The target is a cobalt-precorrin 5A hydrolase/precorrin-3B C17-methyltransferase from Phyllobacterium, possibly just one domain of it. The site of interest combines helix, strand and loop residues, with hydrophobic side chains among polar and charged ones. The binder is an antibody Fv, a pair of heavy-chain and light-chain variable domains.

Target sequence: MTSRGYALGLGCERGCAPEEVSALARKVLEQAGIAAKDLKGVYSIDQRAGEPAIVLAAHGLGLRLECFGAQLLEEQTPRLLNPSERVFALMGCHGVAEAAALVGAGPDSILLVGKTKSAHATAALAVKN

Starting design: VH: QVQLQESGPGLVKPSETLSLTCTVSGFSISDAIWHWVRQAPGKGLEWLGVIYPSGRTDYNTPFTSRLTISVDTSKNQFSLKLSSVTAADTAVYYCARLQAIALDHWGQGTLVTVSS VL: EIVLTQSPDFQSVTPKEKVTITCRASQSVNNALHWYQQKPDQSPKLLIKHASFLESGIPSRFSGSGSGTDFTLTINSLEAEDAATYYCQQSKDTPFTFGQGTKLEIK

This is the structural model for those sequences.
């Protein structure tokens, strides 16, 4: 019985190509040796809840997208591997993909794969211990 | 119960190709990532390479010209070929599964001796 | 390539003592550092994953700590069956690499 203890966090610029986000998500999963069926869900920030690239990436994995407010994501900043002042200025939290993955995986989670970037998107992976 | 078992010839002549197969039971080979690691007698562990479900491979730098890792999904097996072997390739060869970035299951290992 | 350096290379230890083995990475591996135990003529066995997560079935006397570049494996009260060689391994980037190993023997 496979545990669904993994959370995939995604971020992107508005208008990012759906193919770019989907490819990045699959790269992170491949790097970690995790199948989509082992994911608890796909997670992002409220400002991207309607972004086609994020929505379609979650759908292509057969998973629900859940989004969080910037305040909740900013609370994760002490646990981020790659905090960004630029992201804070733009989004109100120091990281979208990493923080969303941590919140999605739940309390006592850790990052398995830190922020991985493409031209217009980011992805990260977390696990609950 | 995931189990991995290496098989192949225990003796290979210099300059020939070392060929090993890992048979996986209790788990579909298409659903995980598979690695080869070796250990020369009395020495440490050396990572050789990996094959992903997509068929993509990554090899350790010294082996990029000599190593091929492949999968046969119909037999639930993956394989290693190492060409142009020398005595330095004498080692115990292990296959292993990667799960959540760690190598959580290993075969028993098979000793391959390269001798002229 | 990320180099992992273990210390010590060898240690002769008395049962019930606390043992500490270190692993230093040449660059950050975040939490992608794992510990394996290898007994003579056996395959490696995963002990600790993600720097500090104890693998199922491993005795609680084993623990791991650290992140980034400096990692520690601790055996809190050594038992005779713990005589083995211990390896750290990073999976942050390919090529994956192992430390050179630390051999523990019982006095």

Residues are numbered sequentially along each chain, not by an antibody scheme. Every structure and binding effect here is computed, not measured. Each candidate adds one substitution to the incumbent, the best design so far, and is compared with it.

## Heavy-chain Ser54→Met

What does Ser54→Met do in heavy-chain CDR-H2? The starting design has no reliable pose on the target, so the serine's partners are unknown. Exchanging its small hydroxyl side chain for a long, nonpolar one is predicted to impair binding. The candidate's pose is also uncertain, and contacts cannot explain the loss.

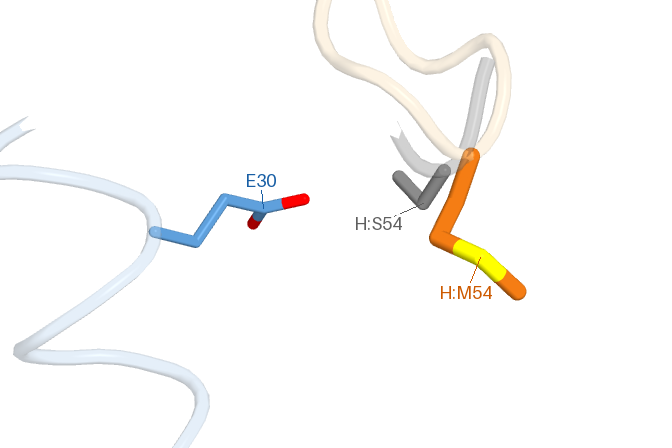
Heavy-chain Ser54→Met is shown with target Glu30, with the old side chain gray, the new one orange and the target in blue. The close-ups each come from a single predicted structure, whose polar contacts are dashed; the discussion ignores those that don't recur across predictions.

## Light-chain Asn30→Gln

Does light-chain Asn30, a CDR-L1 residue with no assignable contacts, benefit from extra reach? Asn30→Gln keeps the amide and adds a methylene. The modelled interaction gets weaker, for reasons the unsettled pose does not reveal.

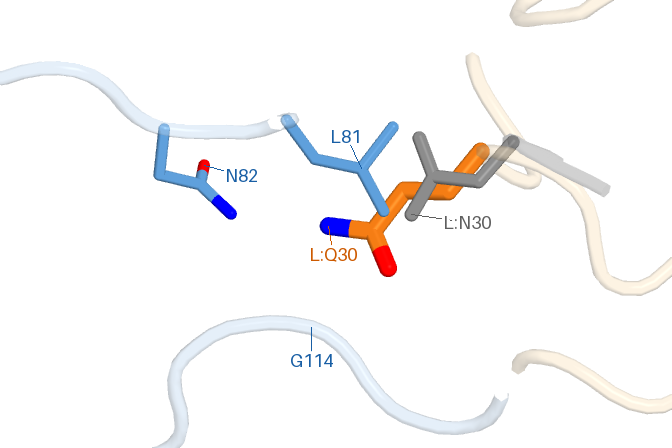
Light-chain Asn30→Gln is shown with target Leu81, Asn82 and Gly114.

## Light-chain Phe53→Thr

What if Phe53→Thr replaces an aromatic ring in light-chain CDR-L2, its partners unknown, with a small polar branch? Predicted binding suffers. Threonine offers less nonpolar surface, but without a trustworthy pose that cannot be tied to any contact.

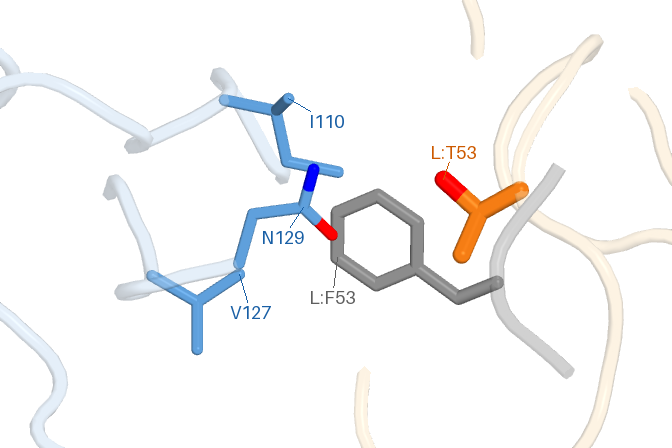
Light-chain Phe53→Thr appears with target Ile110, Val127 and Asn129.

## Light-chain Phe53→His

How does a polar ring fare in place of the same unplaced phenylalanine? Light-chain Phe53→His keeps a flat side chain and adds nitrogens that can hydrogen-bond. It is predicted to impair binding, and the histidine's partners remain unclear.

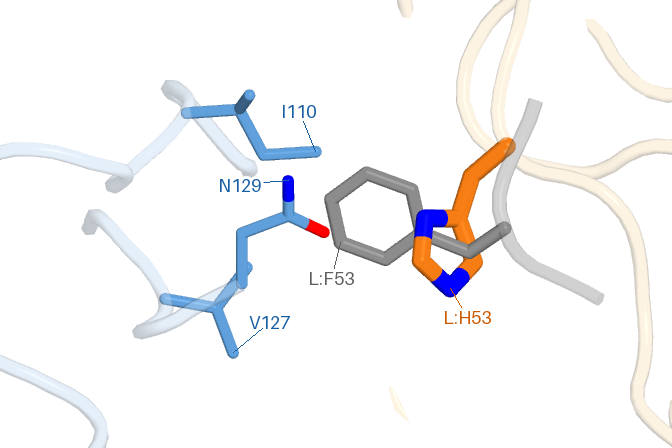
Light-chain Phe53→His appears with target Ile110, Val127 and Asn129.

## Heavy-chain Ser54→Lys

Would a positive charge suit the position of heavy-chain Ser54, whose contacts are undefined? With Ser54→Lys, the modelled interaction gets weaker. The placement is too doubtful to say whether charge or length is responsible.

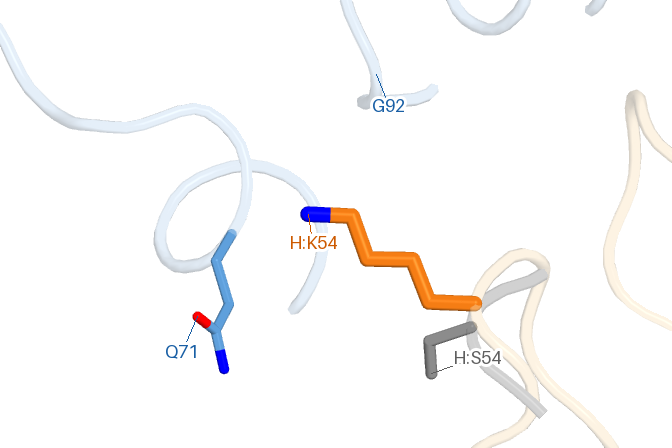
Heavy-chain Ser54→Lys is drawn with target Gln71 and Gly92, with the old binder laid onto the new pose.

## Heavy-chain Ala100→Asn

What happens when Ala100→Asn adds an amide to heavy-chain CDR-H3, where the alanine has no established partner? The candidate is expected to bind less well. No dependable pose emerges to supply a reason.

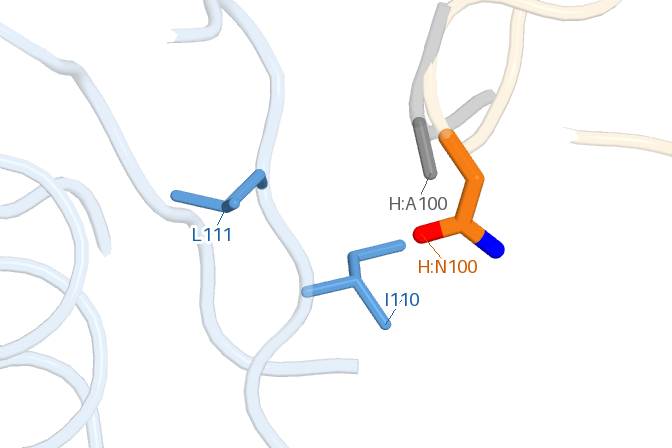
Heavy-chain Ala100→Asn is drawn with target Ile110 and Leu111, with the old binder overlaid on the new pose.

## Heavy-chain Ile33→Tyr

Is a larger side chain useful in heavy-chain CDR-H1? Ile33→Tyr puts a hydroxyl-bearing ring in place of an isoleucine whose contacts are unresolved. The substitution is predicted to impair binding. The pose stays uncertain, and the starting design remains the incumbent.

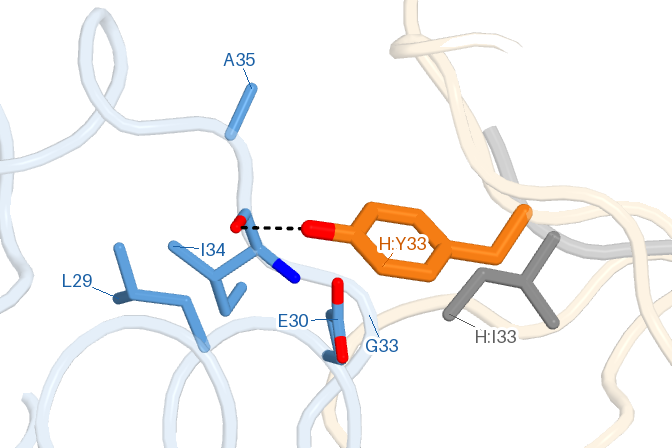
Heavy-chain Ile33→Tyr is shown with target Leu29, Glu30, Gly33, Ile34 and Ala35.

## Heavy-chain Ile33→Asn

Is a compact polar side chain useful at that same unresolved position? Heavy-chain Ile33→Asn trades branched hydrocarbon for an amide. The modelled interaction gets far stronger, and this candidate becomes the incumbent.

The antibody now has a defined pose, in which heavy-chain Asn33 hydrogen-bonds to the backbone of target Glu30, near the end of a helix. Helix ends often leave backbone groups without partners. A short amide can plausibly satisfy one, whereas isoleucine's side chain cannot hydrogen-bond and tyrosine's hydroxyl probably sits too far out.

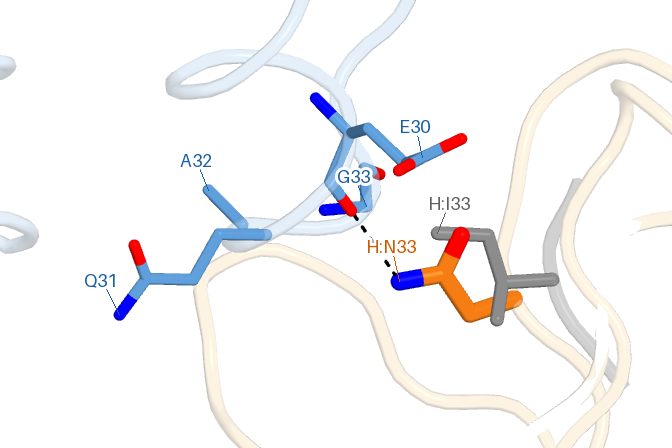
Heavy-chain Ile33→Asn is shown with target Glu30, Gln31, Ala32 and Gly33.

## Heavy-chain Tyr52→Trp

Heavy-chain Tyr52, in CDR-H2, rests against target Glu30, so what does the broader ring of Tyr52→Trp bring? Predicted binding is about the same, and the incumbent stays.

Tryptophan reaches target Gln31 as well as Glu30. Heavy-chain Pro53 and Ser54 also engage target Glu30, and heavy-chain Ala100 gains a backbone hydrogen bond with target Gly33. These contacts do not explain the flat result, a reminder that more contacts need not make a better design.

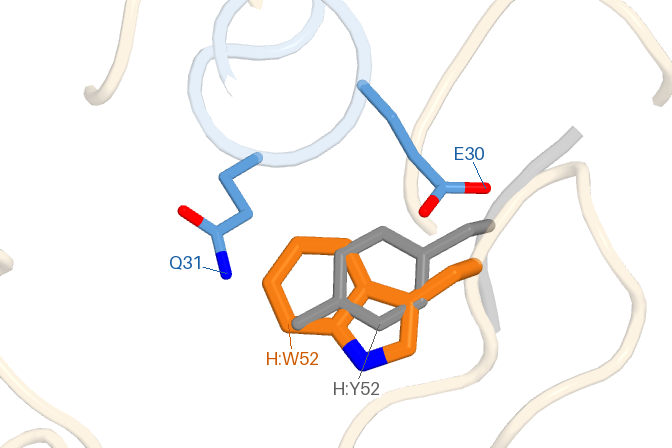
Heavy-chain Tyr52→Trp appears with target Glu30 and Gln31.

## Heavy-chain Ile101→Val

In CDR-H3, heavy-chain Ile101 lies against target Gln31, Ala32 and Leu112, and its backbone hydrogen-bonds to that of Ala32. Does trimming a carbon with Ile101→Val matter? The modelled interaction is essentially unchanged, so isoleucine is kept.

Valine loses touch with target Gln31 but preserves the other packing and the backbone bond, which suggests that the lost contact contributes little.

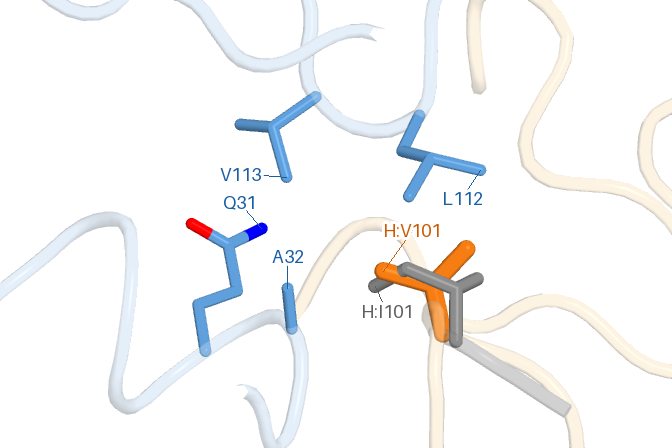
Heavy-chain Ile101→Val appears with target Gln31, Ala32, Leu112 and Val113.

## Light-chain Phe53→Tyr

Light-chain Phe53 now sits against target Ile110 and Asn129. What does the hydroxyl added by Phe53→Tyr do? Predicted binding holds level, and the incumbent stands. Tyrosine meets the same residues without a new hydrogen bond, so its hydroxyl appears merely tolerated.

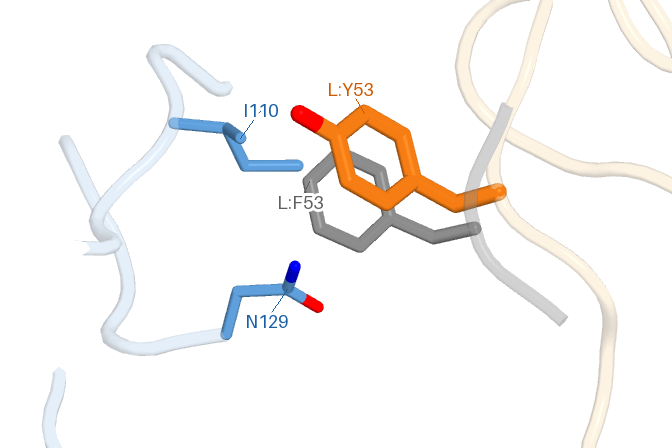
Light-chain Phe53→Tyr is drawn with target Ile110 and Asn129.

## Light-chain Phe53→Leu

Does that contact with target Ile110 and Asn129 call for a ring? Light-chain Phe53→Leu substitutes an aliphatic side chain. The modelled interaction hardly moves, and phenylalanine stays.

Leucine keeps only the contact with target Ile110. Hydrophobic cover there may be what counts, which would fit the poorer predictions for threonine and histidine, although those came before the pose was defined.

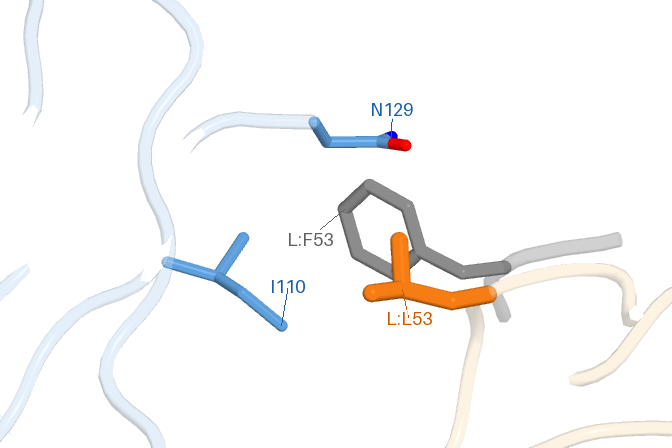
Light-chain Phe53→Leu is drawn with target Ile110 and Asn129.

## Heavy-chain Leu98→Pro

Heavy-chain Leu98, in CDR-H3, only grazes target Gln31, Ala32 and Gly33. What follows from Leu98→Pro? It is predicted to impair binding and is set aside.

Proline makes no lasting target contact, and heavy-chain Ala100 and Ile101 both lose their backbone hydrogen bonds with target Ala32. Because proline restricts backbone angles and lacks an amide hydrogen, it probably bends the loop out of alignment.

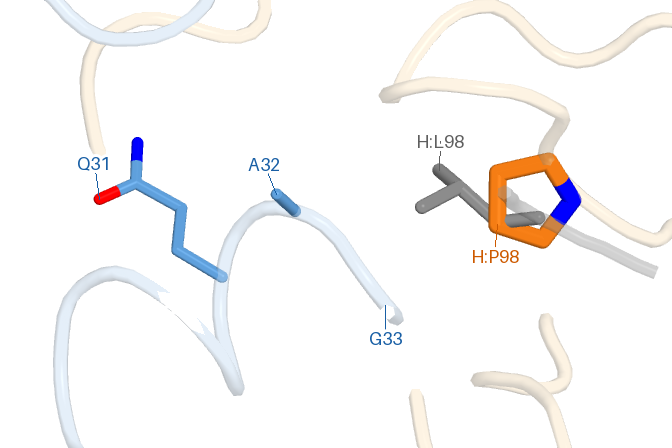
Heavy-chain Leu98→Pro is shown with target Gln31, Ala32 and Gly33.

## Light-chain Asn30→Ser

Light-chain Asn30 leans on target Leu81, in a loop. How does shortening it with Asn30→Ser play out? There is no appreciable change in predicted binding, and the incumbent remains. Serine still touches target Leu81, so this contact apparently does not need the amide.

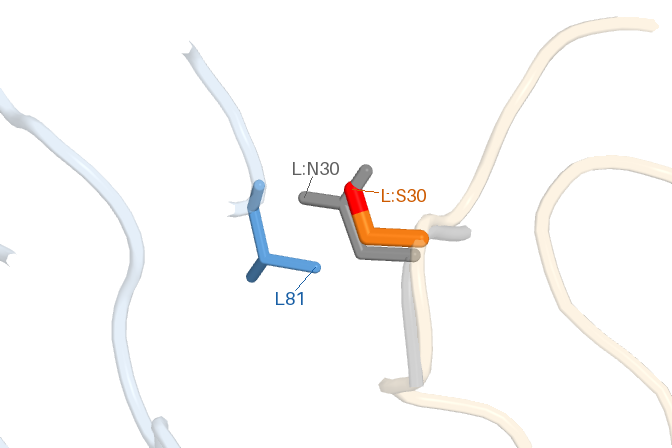
Light-chain Asn30→Ser is shown with target Leu81.

## Heavy-chain Ala32→Thr

Heavy-chain Ala32, in CDR-H1, just brushes target Gly33. What comes of enlarging it with Ala32→Thr? The substitution is predicted to improve binding and joins heavy-chain Asn33 in the incumbent.

Threonine itself still scarcely meets target Gly33. The gains lie in CDR-H2, where heavy-chain Tyr52 reaches target Gln31, heavy-chain Pro53 settles against target Glu30, and the backbone of heavy-chain Ser54 hydrogen-bonds to that glutamate. Threonine may help position the neighbouring loop. Similar contacts brought no predicted benefit with heavy-chain Tyr52→Trp, however, so they are at best a partial explanation.

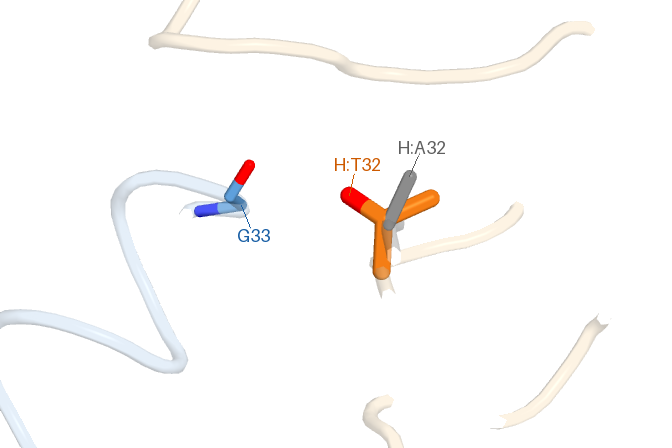
Heavy-chain Ala32→Thr appears with target Gly33.

## Heavy-chain Leu98→Asn

In this incumbent, heavy-chain Leu98 presses against target Ala32. How does Leu98→Asn, similar in shape but polar, compare? The modelled interaction gets much weaker, and leucine is retained.

Asparagine only skims the target from Glu30 to Gly33, and the newly gained contacts of heavy-chain Tyr52, Pro53 and Ser54 disappear. As with proline, the damage spreads beyond the substituted residue, suggesting that leucine's hydrophobic bulk supports the surrounding loops.

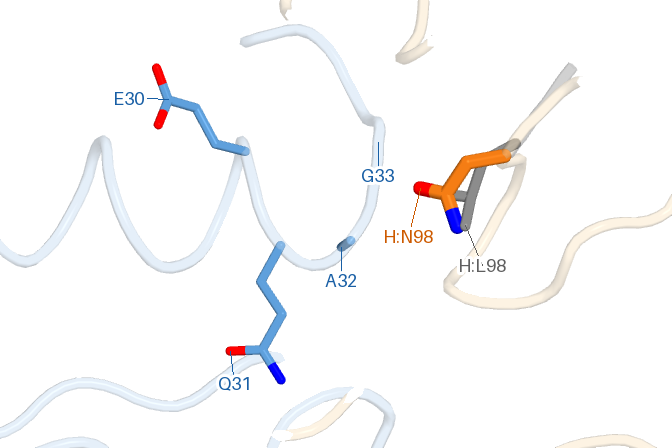
Heavy-chain Leu98→Asn appears with target Glu30, Gln31, Ala32 and Gly33.

## Light-chain Asn30→Glu

What does a longer, negatively charged side chain do where light-chain Asn30 touches target Leu81? With Asn30→Glu, the modelled interaction gets stronger, and the substitution is carried forward.

Glutamate keeps that contact and adds a hydrogen bond to the backbone of target Gly114. It probably supplies both the reach that asparagine and serine lack and a strong acceptor for a backbone NH. The equally long glutamine fared worse than asparagine, which may point to the carboxylate, though it was tried in a design without a settled pose.

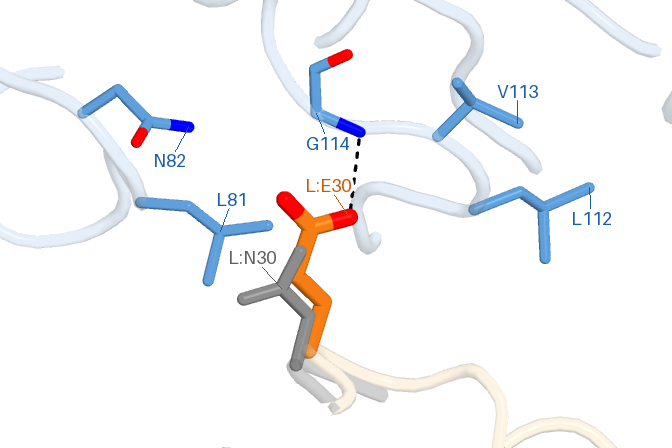
Light-chain Asn30→Glu is drawn with target Leu81, Asn82, Leu112, Val113 and Gly114.

## The resulting design

The best design overall carries heavy-chain Ala32→Thr and Ile33→Asn with light-chain Asn30→Glu. It is predicted to bind far better than the start, and its interface is modelled with confidence.

Final design: VH: QVQLQESGPGLVKPSETLSLTCTVSGFSISDTNWHWVRQAPGKGLEWLGVIYPSGRTDYNTPFTSRLTISVDTSKNQFSLKLSSVTAADTAVYYCARLQAIALDHWGQGTLVTVSS VL: EIVLTQSPDFQSVTPKEKVTITCRASQSVENALHWYQQKPDQSPKLLIKHASFLESGIPSRFSGSGSGTDFTLTINSLEAEDAATYYCQQSKDTPFTFGQGTKLEIK

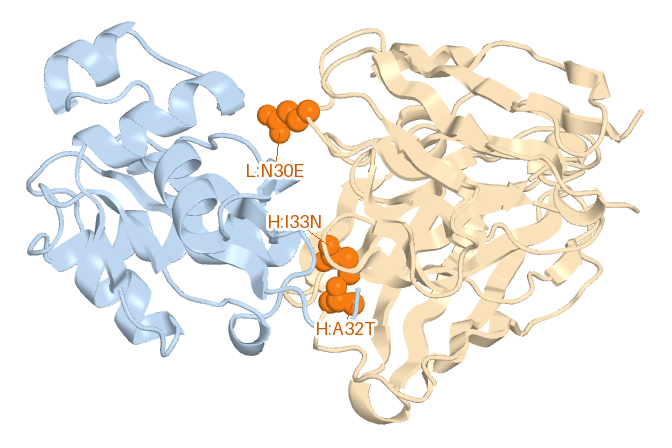
The whole complex is shown with the target pale blue, the binder pale orange and the side chains that differ from the start as orange spheres.

The predictions favor a binder that hydrogen-bonds to this target's backbone. The largest gain comes from a short amide at heavy-chain position 33, which in the final model bonds to the backbone of target Glu30 and Gln31. Heavy-chain Ala100 and Ile101 pair backbone to backbone with target Ala32, and Ala100 also with target Gly33. Light-chain position 30 does best with glutamate, reaching target Gly114, while light-chain Asn31, never varied, bonds to the backbone of target Leu111.

Around these bonds, the predictions favor threonine at heavy-chain position 32 and leucine at 98, probably as support for the loops, including heavy-chain Tyr52, Pro53 and Ser54 against target Glu30. Packing positions allow more choice: tyrosine or tryptophan at heavy-chain 52, isoleucine or valine at heavy-chain 101 beside target Leu112, and phenylalanine, tyrosine or leucine at light-chain 53 over target Ile110.

The clearest things to avoid are proline or asparagine at heavy-chain 98 and isoleucine or tyrosine at heavy-chain 33. On weaker evidence, from candidates with uncertain poses, the predictions also disfavor methionine or lysine at heavy-chain 54, asparagine at heavy-chain 100, glutamine at light-chain 30, and threonine or histidine at light-chain 53.